The target is the PTS glucose transporter subunit IIABC from Erysipelotrichales.

Target sequence: MDFKVNTRVKEVGSDAIGFVKENMILFFGDMAPEDLRQYCFILNSHELYEEIQSGDLLSIDGYVYTIEEVGSVANENFKNLGHITLHFQYDESEILGGSIYLKEPLTHELHKDSIIAVKSASMQDKS

Starting nanobody sequence (numbered sequentially, not by an antibody scheme): EVQLVESGGGLVQAGGSLRLSCVASGITDGSNTLAWYRQPPGNERDWVATILPKLELYADSVKGRFTVSRDNAKNTLYLQMNSLEPEDTATYYCWDVDYNIWGQGTLVTVSS

Computed backbone of the complex, before any changes:
Amino acid sequence: MDFKVNTRVKEVGSDAIGFVKENMILFFGDMAPEDLRQYCFILNSHELYEEIQSGDLLSIDGYVYTIEEVGSVANENFKNLGHITLHFQYDESEILGGSIYLKEPLTHELHKDSIIAVKSASMQDKS
Amino acid sequence: EVQLVESGGGLVQAGGSLRLSCVASGITDGSNTLAWYRQPPGNERDWVATILPKLELYADSVKGRFTVSRDNAKNTLYLQMNSLEPEDTATYYCWDVDYNIWGQGTLVTVSS
């Protein structure tokens, strides 16, 4: 079973949950500037084992979401800073470079130690 | 390649206003997270403001006086600075967090 991303939430910024009402989640690595950390879910690691692509599956604590679009610098930004913005319930608006867009609405509440993973849909189907 | 260029800095009297611009070139997609920082003479770079798709964030020292905004069609980030104080004197930098690039800065000098 090959993960493109397999990490967990180390810290929940005091205002990070506020973005959930906007169908957004902000991730950042532990290098996040102090003033931005409070708006982010801080990841304990941001290893990118393989490039994230449209059609991949994102799982948060086992809840699965379909990646519809991947911004042109989302992979690079995640790899370098652990920073990426998830937009749930994608409505075909223009995409942003540091963002990933998901088909389904966010239905699960993230917390400290939530597990975040990305896999290819074809590998998931065959296991 | 992707570049950011700040402009609009200058000399202004206390109580005055300036509008800074940060124009991005070479960008394929727009950016999710953009920020303004400033470096006062002889000091470290301090955060000023950040703009996200649905939120604008400000350092306490500039709340109510500064407004960050963006024009996605022009790939331009703005900082409207009102009620300027001598303590706002600094070189102002924009940071595109998505592309992880900084501009070269524009100097703002506020005279008493």
């Amino acid at each position: 079973m090959d993960f493109k991303v397999n990490t967990r939430v180390k810290e929940v910024g005091s205002d990070a949950i506020g973005f959930v009402k906007e169908n957004m989640i902000l991730f950042f690595g532990d290098m996040a500037p102090e003033d931005l950390r409070q708006y982010c879910f801080i990841l304990n690691s941001h290893e990118l084992y393989e490039e994230i692509q449209s059609g991949d599956l994102l799982s948060i604590d086992g809840y699965v979401y379909t990646i519809e679009e991947v911004g042109s610098v989302a992979n690079e930004n995640f790899k370098n800073l652990g920073h990426i913005t998830l937009h749930f319930q994608y409505d075909e608006s223009e995409i942003l470079g540091g963002s990933i867009y998901l088909k389904e609405p966010l239905t699960h509440e993230l917390h400290k130690d939530s597990i975040i993973a990305v896999k290819s849909a074809s590998m998931q189907d065959k296991s | 390649e992707v570049q950011l260029v700040e402009s609009g800095g200058g000399l202004v009297q206390a109580g005055g206003s300036l509008r800074l611009s940060c124009v991005a070139s070479g960008i394929t997609d727009g950016s999710n997270t953009l920020a303004w920082y400033r470096q006062p003479p002889g000091n470290e770079r301090d955060w000023v403001a950040t703009i996200l798709p649905k939120l604008e964030l400000y350092a306490d020292s500039v709340k109510g006086r500064f407004t960050v905004s963006r024009d996605n069609a022009k790939n331009t980030l703005y900082l409207q600075m009102n009620s300027l104080e001598p303590e706002d004197t600094a070189t102002y930098y924009c940071w595109d967090v998505d592309y992880n690039i900084w501009g070269q800065g524009t100097l703002v000098t506020v005279s008493s």

All structures and binding outcomes described here are computational predictions, not measurements.

## Variant 1: Tyr99→Glu

The predicted consequence of Tyr99→Glu is weakened binding, so the starting design remains the reference. In the binder's CDR3, Tyr99 rests against target Val73. With glutamate, the model cannot place the binder reliably, perhaps because a charged carboxylate is a poor substitute for an aromatic ring beside a nonpolar side chain.

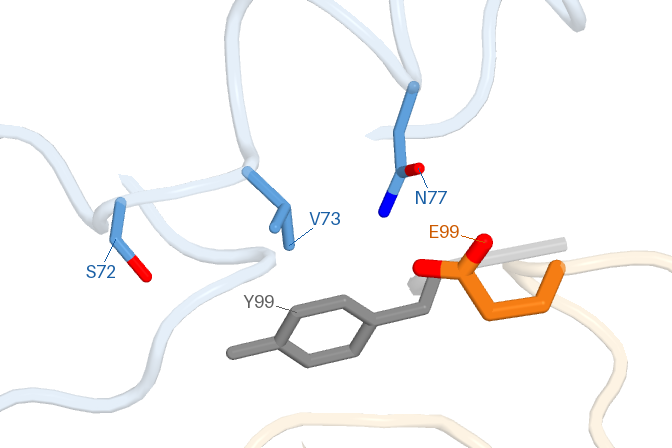
Tyr99→Glu near target Ser72, Val73 and Asn77, with the old side chain in gray, the new one in orange and target residues in blue. In every panel, a dashed line is a polar contact in that particular model; only those that persist from model to model count as bonds in the text.

## Variant 2: Val97→Ile

By the model's reckoning, the Val97→Ile variant is a stronger binder than the reference, which it replaces. Either CDR3 residue contacts target Phe28 and His83 and hydrogen-bonds through its backbone to target Asn77. The extra carbon may fill the space beside these rings more completely. Elsewhere, binder Pro53 loses contact with target Met24.

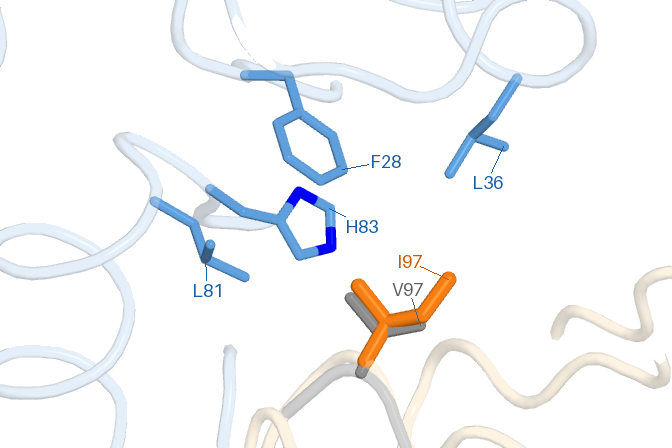
Val97→Ile among target Phe28, Leu36, Leu81 and His83.

## Variant 3: Asp29→Trp

Binding after Asp29→Trp is predicted to be much weaker, and the mutation is discarded. Asp29, in CDR1, hydrogen-bonds to the backbone and side chain of target Ser72 and lies against target Leu96 and Gly97. The variant has no dependable bound structure. Tryptophan cannot accept hydrogen bonds as a carboxylate does, and may also be too bulky.

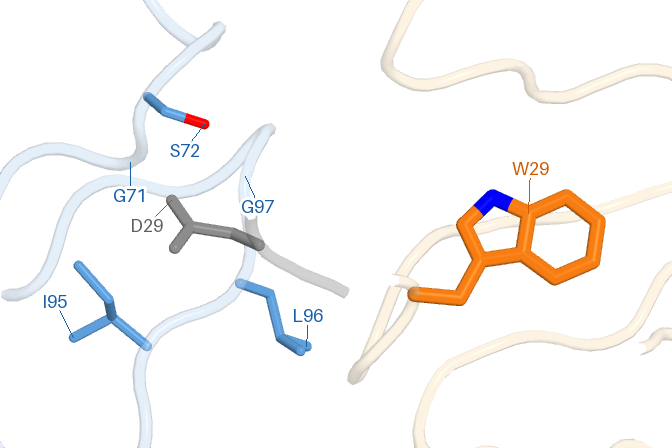
Asp29→Trp superimposed on the reference pose, with target Gly71, Ser72, Ile95, Leu96 and Gly97.

## Variant 4: Asp29→Thr

Asp29→Thr probably impairs binding severely, according to the model, and is not kept. The binder's placement is again uncertain. Because threonine is small, bulk alone cannot explain both results at this position. The likelier common cause is loss of the carboxylate that engages target Ser72.

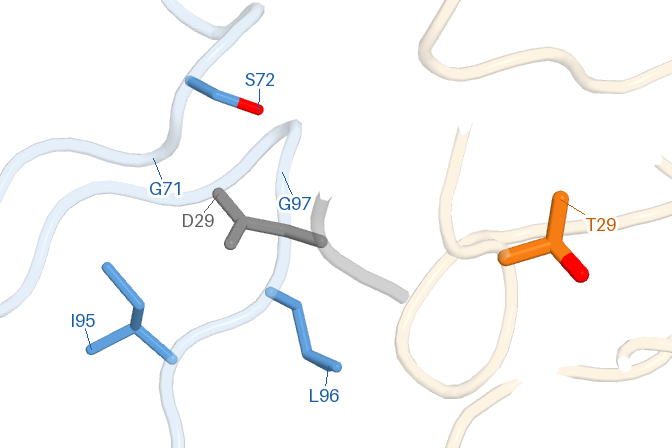
Asp29→Thr superimposed on the reference pose, with target Gly71, Ser72, Ile95, Leu96 and Gly97.

## Variant 5: Thr28→Phe/Leu52→Tyr

When Thr28→Phe/Leu52→Tyr is tried, modelled binding drops sharply, and the reference stands. Thr28 in CDR1 only grazes target Ser72, while Leu52 in CDR2 sits against target Phe19. No convincing complex emerges for the variant. Either new ring could crowd the interface, but their effects cannot be separated.

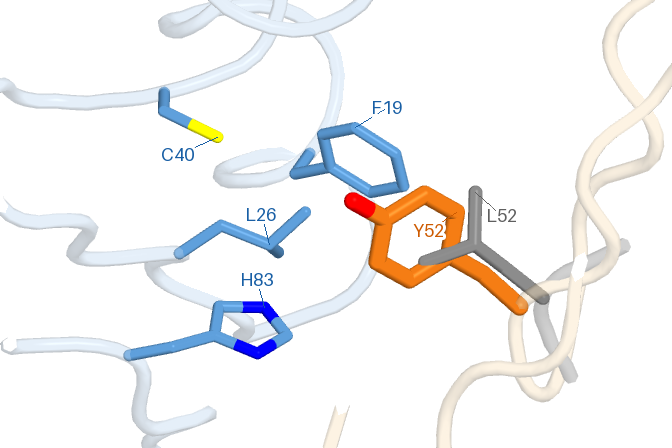
Leu52→Tyr with target Phe19, Leu26, Cys40 and His83.

## Variant 6: Trp95→Met

With Trp95→Met applied, binding is expected to be greatly reduced, so tryptophan stays. This CDR3 residue lies against target Pro33, and without it the bound arrangement is poorly defined. Proline rings pair well with aromatic faces, which suggests that flexible methionine, though hydrophobic, lacks the necessary flat surface.

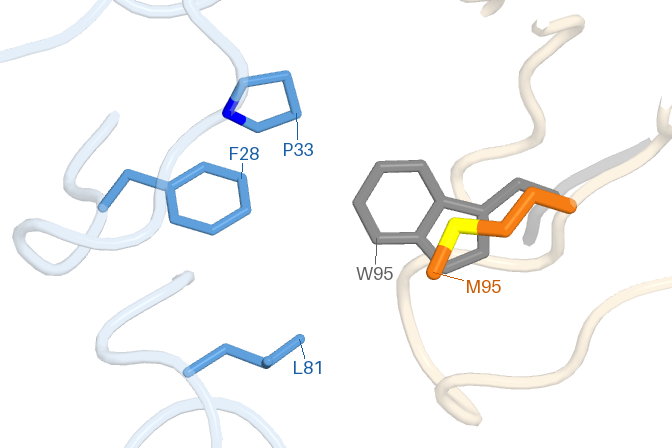
Trp95→Met with target Phe28, Pro33 and Leu81.

## Variant 7: Asp29→Glu

The computed consequence of Asp29→Glu is strengthened binding, and the mutation joins Val97→Ile in the reference. Glutamate preserves the hydrogen bonds to target Ser72 and the contacts with Leu96 and Gly97, while adding packing against target Gly71, Ser72 and Ile95. The longer side chain apparently covers more surface without sacrificing the carboxylate. Binder Thr33, Pro53 and Leu55 also gain contacts with target Leu36, Met24 and Tyr39, respectively.

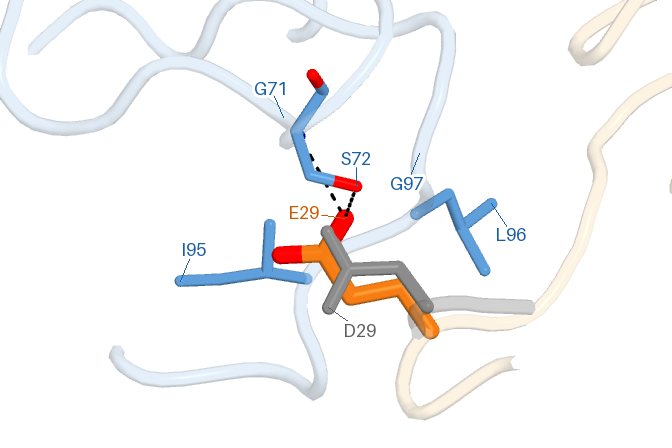
Asp29→Glu with target Gly71, Ser72, Ile95, Leu96 and Gly97.

## Variant 8: Glu29→Asp/Asn32→Ser

Predicted binding after Glu29→Asp/Asn32→Ser is weaker, and neither CDR1 mutation is retained. Asp29 keeps its hydrogen bonds but no longer packs against target Gly71 and Ser72. Ser32 still touches target Leu96, but lacks the asparagine's contact with target Thr85 and its hydrogen bonds to target His87 and Ser99. New interactions elsewhere, including a hydrogen bond from binder Tyr99 to target Ser72, do not compensate. Reversing the previous gain could suffice to explain the decline, so the effect of Ser32 is uncertain.

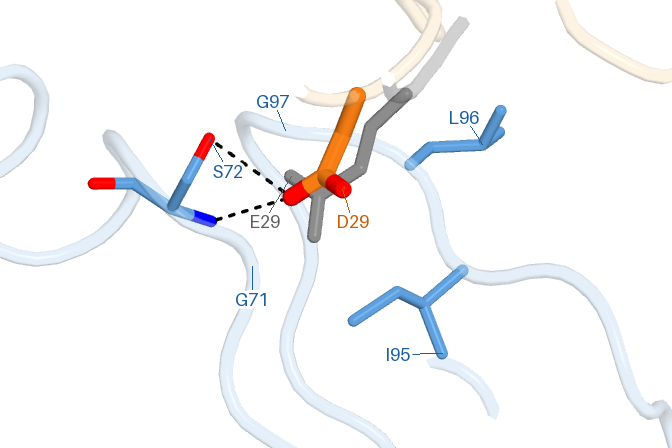
Glu29→Asp with target Gly71, Ser72, Ile95, Leu96 and Gly97.

## Variant 9: Ser31→Gly

In the prediction, Ser31→Gly impairs binding severely, leaving the reference unchanged. Both residues merely brush target Leu96, so direct contacts do not explain the result. Glycine may make CDR1 more flexible and unsettle its neighbors. Among other shifts, binder Thr33 trades its contact with target Leu36 for a hydrogen bond to target His83, and binder Ile97 loses its backbone hydrogen bond to target Asn77.

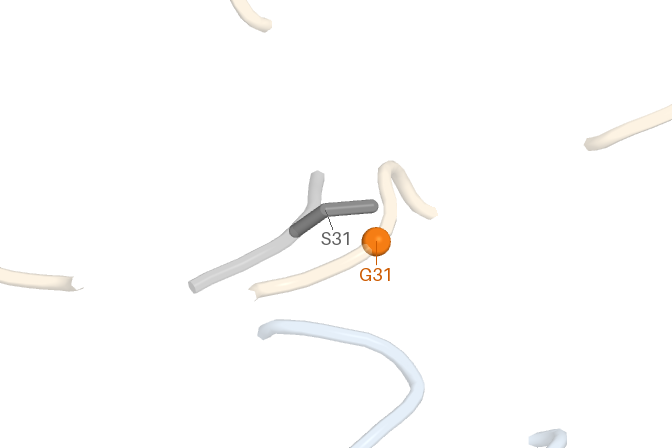
Ser31→Gly, with no target residue near enough to be drawn.

## Variant 10: Thr33→Ile/Leu57→Ile

On introducing Thr33→Ile/Leu57→Ile, binding rises, per the model, and both mutations enter the reference. Position 33 in CDR1 still meets target Leu36, and position 57 in CDR2 still meets target Tyr39. Binder Leu52 gains contact with that tyrosine, and binder Pro53 with target Phe19. Replacing a hydroxyl with hydrocarbon plausibly suits the neighboring leucine, but neither mutation can be credited individually.

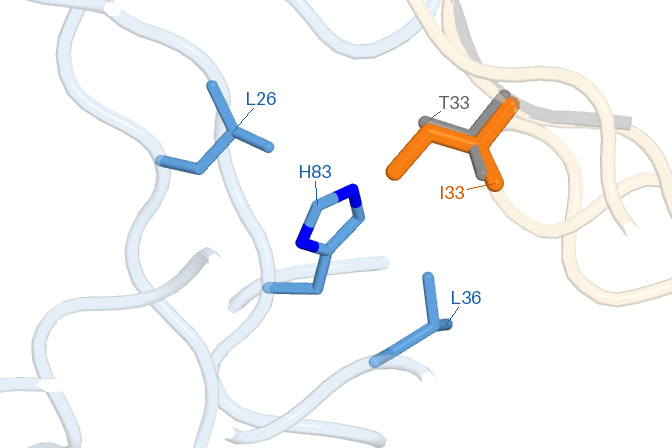
Thr33→Ile with target Leu26, Leu36 and His83.

## Variant 11: Leu52→Ile

With Leu52→Ile in place, computed binding is reduced, so leucine is kept. Leu52 in CDR2 contacts target Phe19, Leu36 and Tyr39. Isoleucine retains the aromatic partners but misses Leu36, and the adjacent binder Pro53 parts from Phe19. Since the two residues are isomers, the position of the branch seems to matter here.

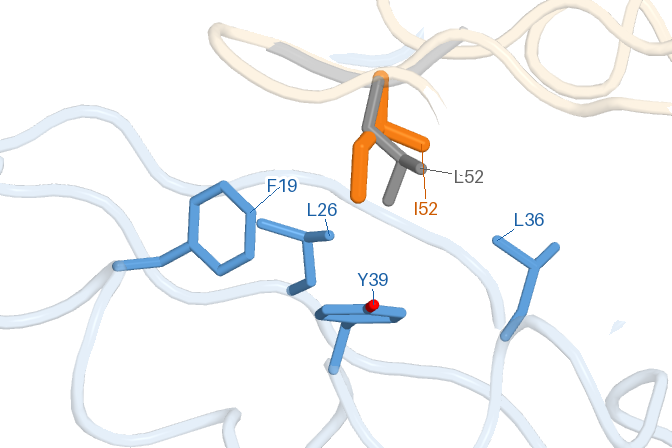
Leu52→Ile with target Phe19, Leu26, Leu36 and Tyr39.

## Variant 12: Ile33→Val

The modelled consequence of Ile33→Val is roughly preserved binding, and the reference keeps isoleucine. Valine maintains the CDR1 contact with target Leu36 despite being a carbon smaller. A compact, branched, nonpolar side chain appears sufficient at this position.

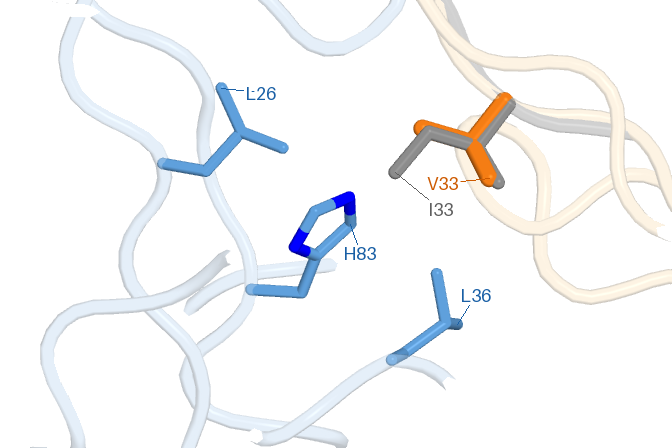
Ile33→Val with target Leu26, Leu36 and His83.

## Variant 13: Tyr99→Gln

The model judges the Tyr99→Gln variant a far weaker binder than the reference, and it is dropped. Tyr99 lies against target Val73 and Gly97, whereas glutamine only skims target Val73 and Asn77. Binder Ile97 also loses its backbone hydrogen bond to Asn77 and its contact with target His83. The ring may therefore both cover target surface and hold the rest of CDR3 in position, consistent with the glutamate result.

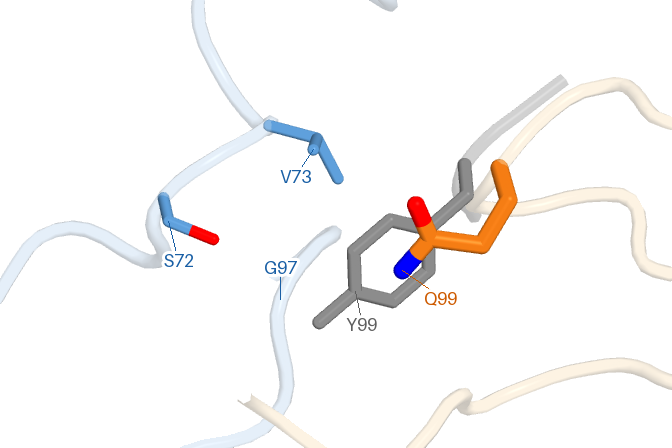
Tyr99→Gln with target Ser72, Val73 and Gly97.

## Variant 14: Asp98→Leu

Binding after Asp98→Leu is computed to be weaker, so aspartate remains. Asp98 in CDR3 touches target Gly98 and hydrogen-bonds to its backbone, while its own backbone bonds to target Asn77. Leucine keeps the latter bond and leans on target Asn77 and His83, but leaves Gly98. Binder Asn32 engages that glycine instead, while binder Glu29 and Leu52 lose contact with target Leu96 and Phe19, respectively. The new packing apparently cannot replace the carboxylate's polar anchoring.

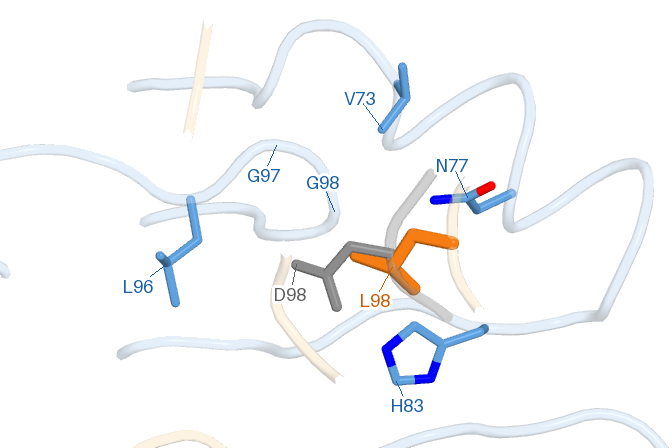
Asp98→Leu with target Val73, Asn77, His83, Leu96, Gly97 and Gly98.

## Variant 15: Asp98→Arg

Asp98→Arg is expected to impair binding greatly and is not carried forward. Arginine contacts only target Val73, giving up the hydrogen bonds to target Asn77 and Gly98. Binder Asn32 again takes up Gly98, and binder Glu29 again loses target Leu96. The long, positively charged side chain probably suits this site poorly, as it cannot accept a hydrogen bond from a backbone amide.

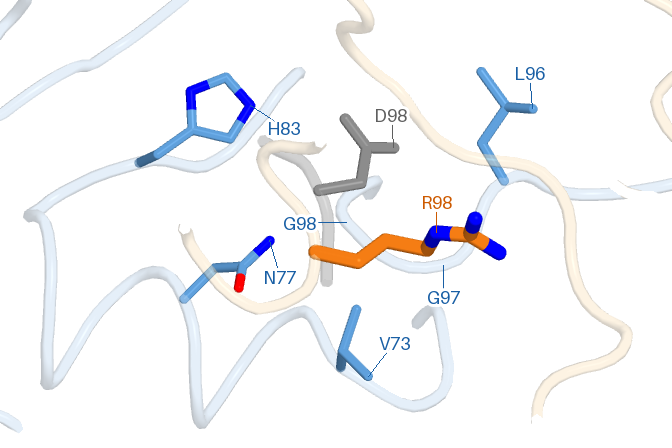
Asp98→Arg with target Val73, Asn77, His83, Leu96, Gly97 and Gly98.

## Variant 16: Ile57→Val

When Ile57→Val is tried, predicted binding holds about steady, and the reference is unchanged. Both side chains rest against target Tyr39. The additional carbon of isoleucine seems to contribute little at this CDR2 position.

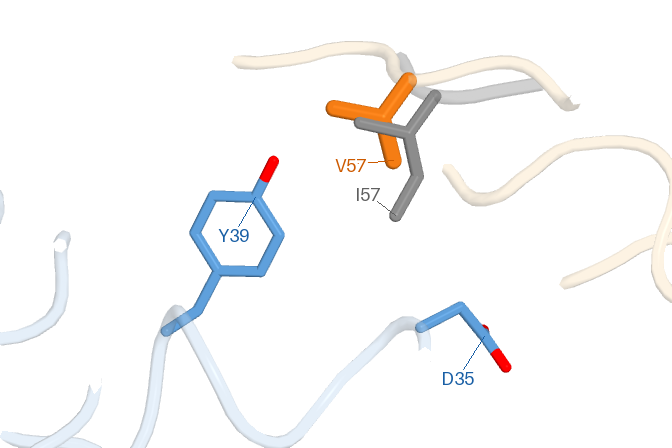
Ile57→Val with target Asp35 and Tyr39.

## Variant 17: Pro53→Asp

With Pro53→Asp applied, modelled binding is reduced, and proline is retained. Pro53 in CDR2 contacts target Phe19 and Met24, whereas aspartate reaches only Met24. Binder Leu52 gains target Leu26, but binder Asn32 loses its contact with target Thr85 and its hydrogen bond to target Ser99. A charge beside nonpolar residues is likely unfavorable, and the loop may also miss proline's rigidity.

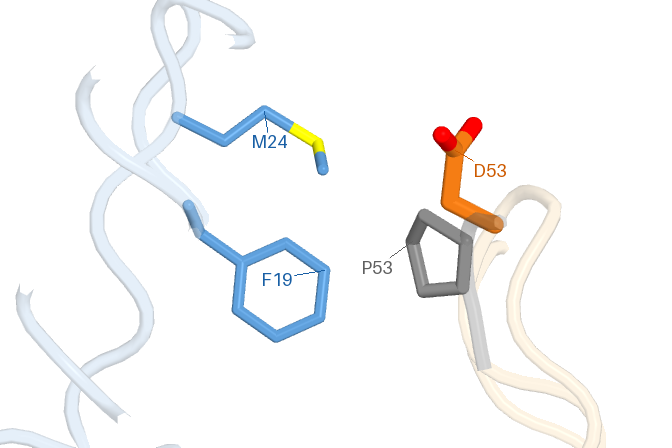
Pro53→Asp with target Phe19 and Met24.

## Variant 18: Asp98→Tyr/Tyr99→Leu

The predicted consequence of Asp98→Tyr/Tyr99→Leu is greatly weakened binding, and neither mutation is adopted. Tyr98 contacts target Asn77 and His83 and hydrogen-bonds to the histidine, but lacks the aspartate's bonds to target Asn77 and Gly98. Leu99 finds no consistent partner in place of target Val73 and Gly97. Both losses echo earlier single mutations at these CDR3 positions, although their shares here are unknown.

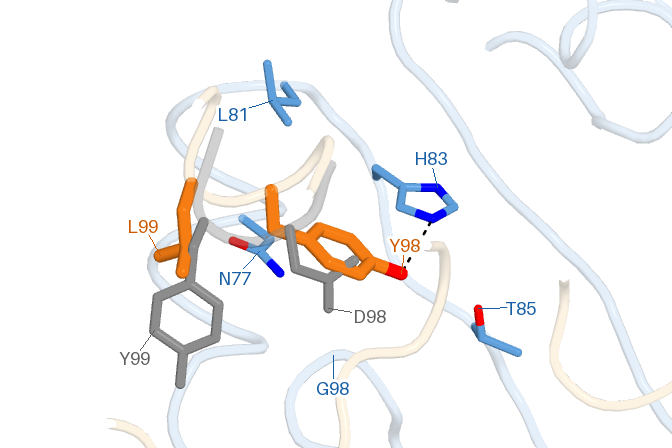
Asp98→Tyr/Tyr99→Leu, with the reference binder superimposed on the variant's pose, near target Asn77, Leu81, His83, Thr85 and Gly98.

## Final design

The best design combines Asp29→Glu/Thr33→Ile/Leu57→Ile/Val97→Ile. It is predicted to bind far better than the starting nanobody, and its interface is modelled with confidence.

Final sequence: EVQLVESGGGLVQAGGSLRLSCVASGITEGSNILAWYRQPPGNERDWVATILPKLEIYADSVKGRFTVSRDNAKNTLYLQMNSLEPEDTATYYCWDIDYNIWGQGTLVTVSS

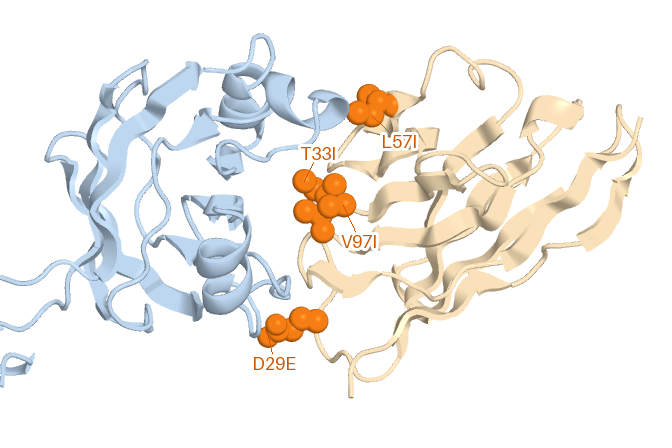
The final complex, with the target in pale blue, the binder in pale orange and side chains that differ from the start as orange spheres.

## What the predictions favor

In CDR1, the predictions favor a carboxylate at position 29 to hydrogen-bond with target Ser72, preferably the longer glutamate. Aspartate is favored at binder position 98, where it engages the backbone of target Gly98. Backbone hydrogen bonds from binder Gly30 to target Gly97, and from binder Ile97 and Asp98 to target Asn77, accompany these polar anchors.

The nonpolar surfaces call for side chains of matching shape. In CDR3, these are Trp95 against target Pro33, Ile97 against target Phe28 and His83, and Tyr99 against target Val73 and Gly97. The target patch formed by Phe19, Met24, Leu36 and Tyr39 favors binder Leu52 and Pro53, with either isoleucine or valine at position 33 or 57.

The predictions argue against removing either carboxylate, replacing the rings of binder Trp95 or Tyr99 with nonaromatic side chains, and placing glycine at position 31, isoleucine at 52 or aspartate at 53.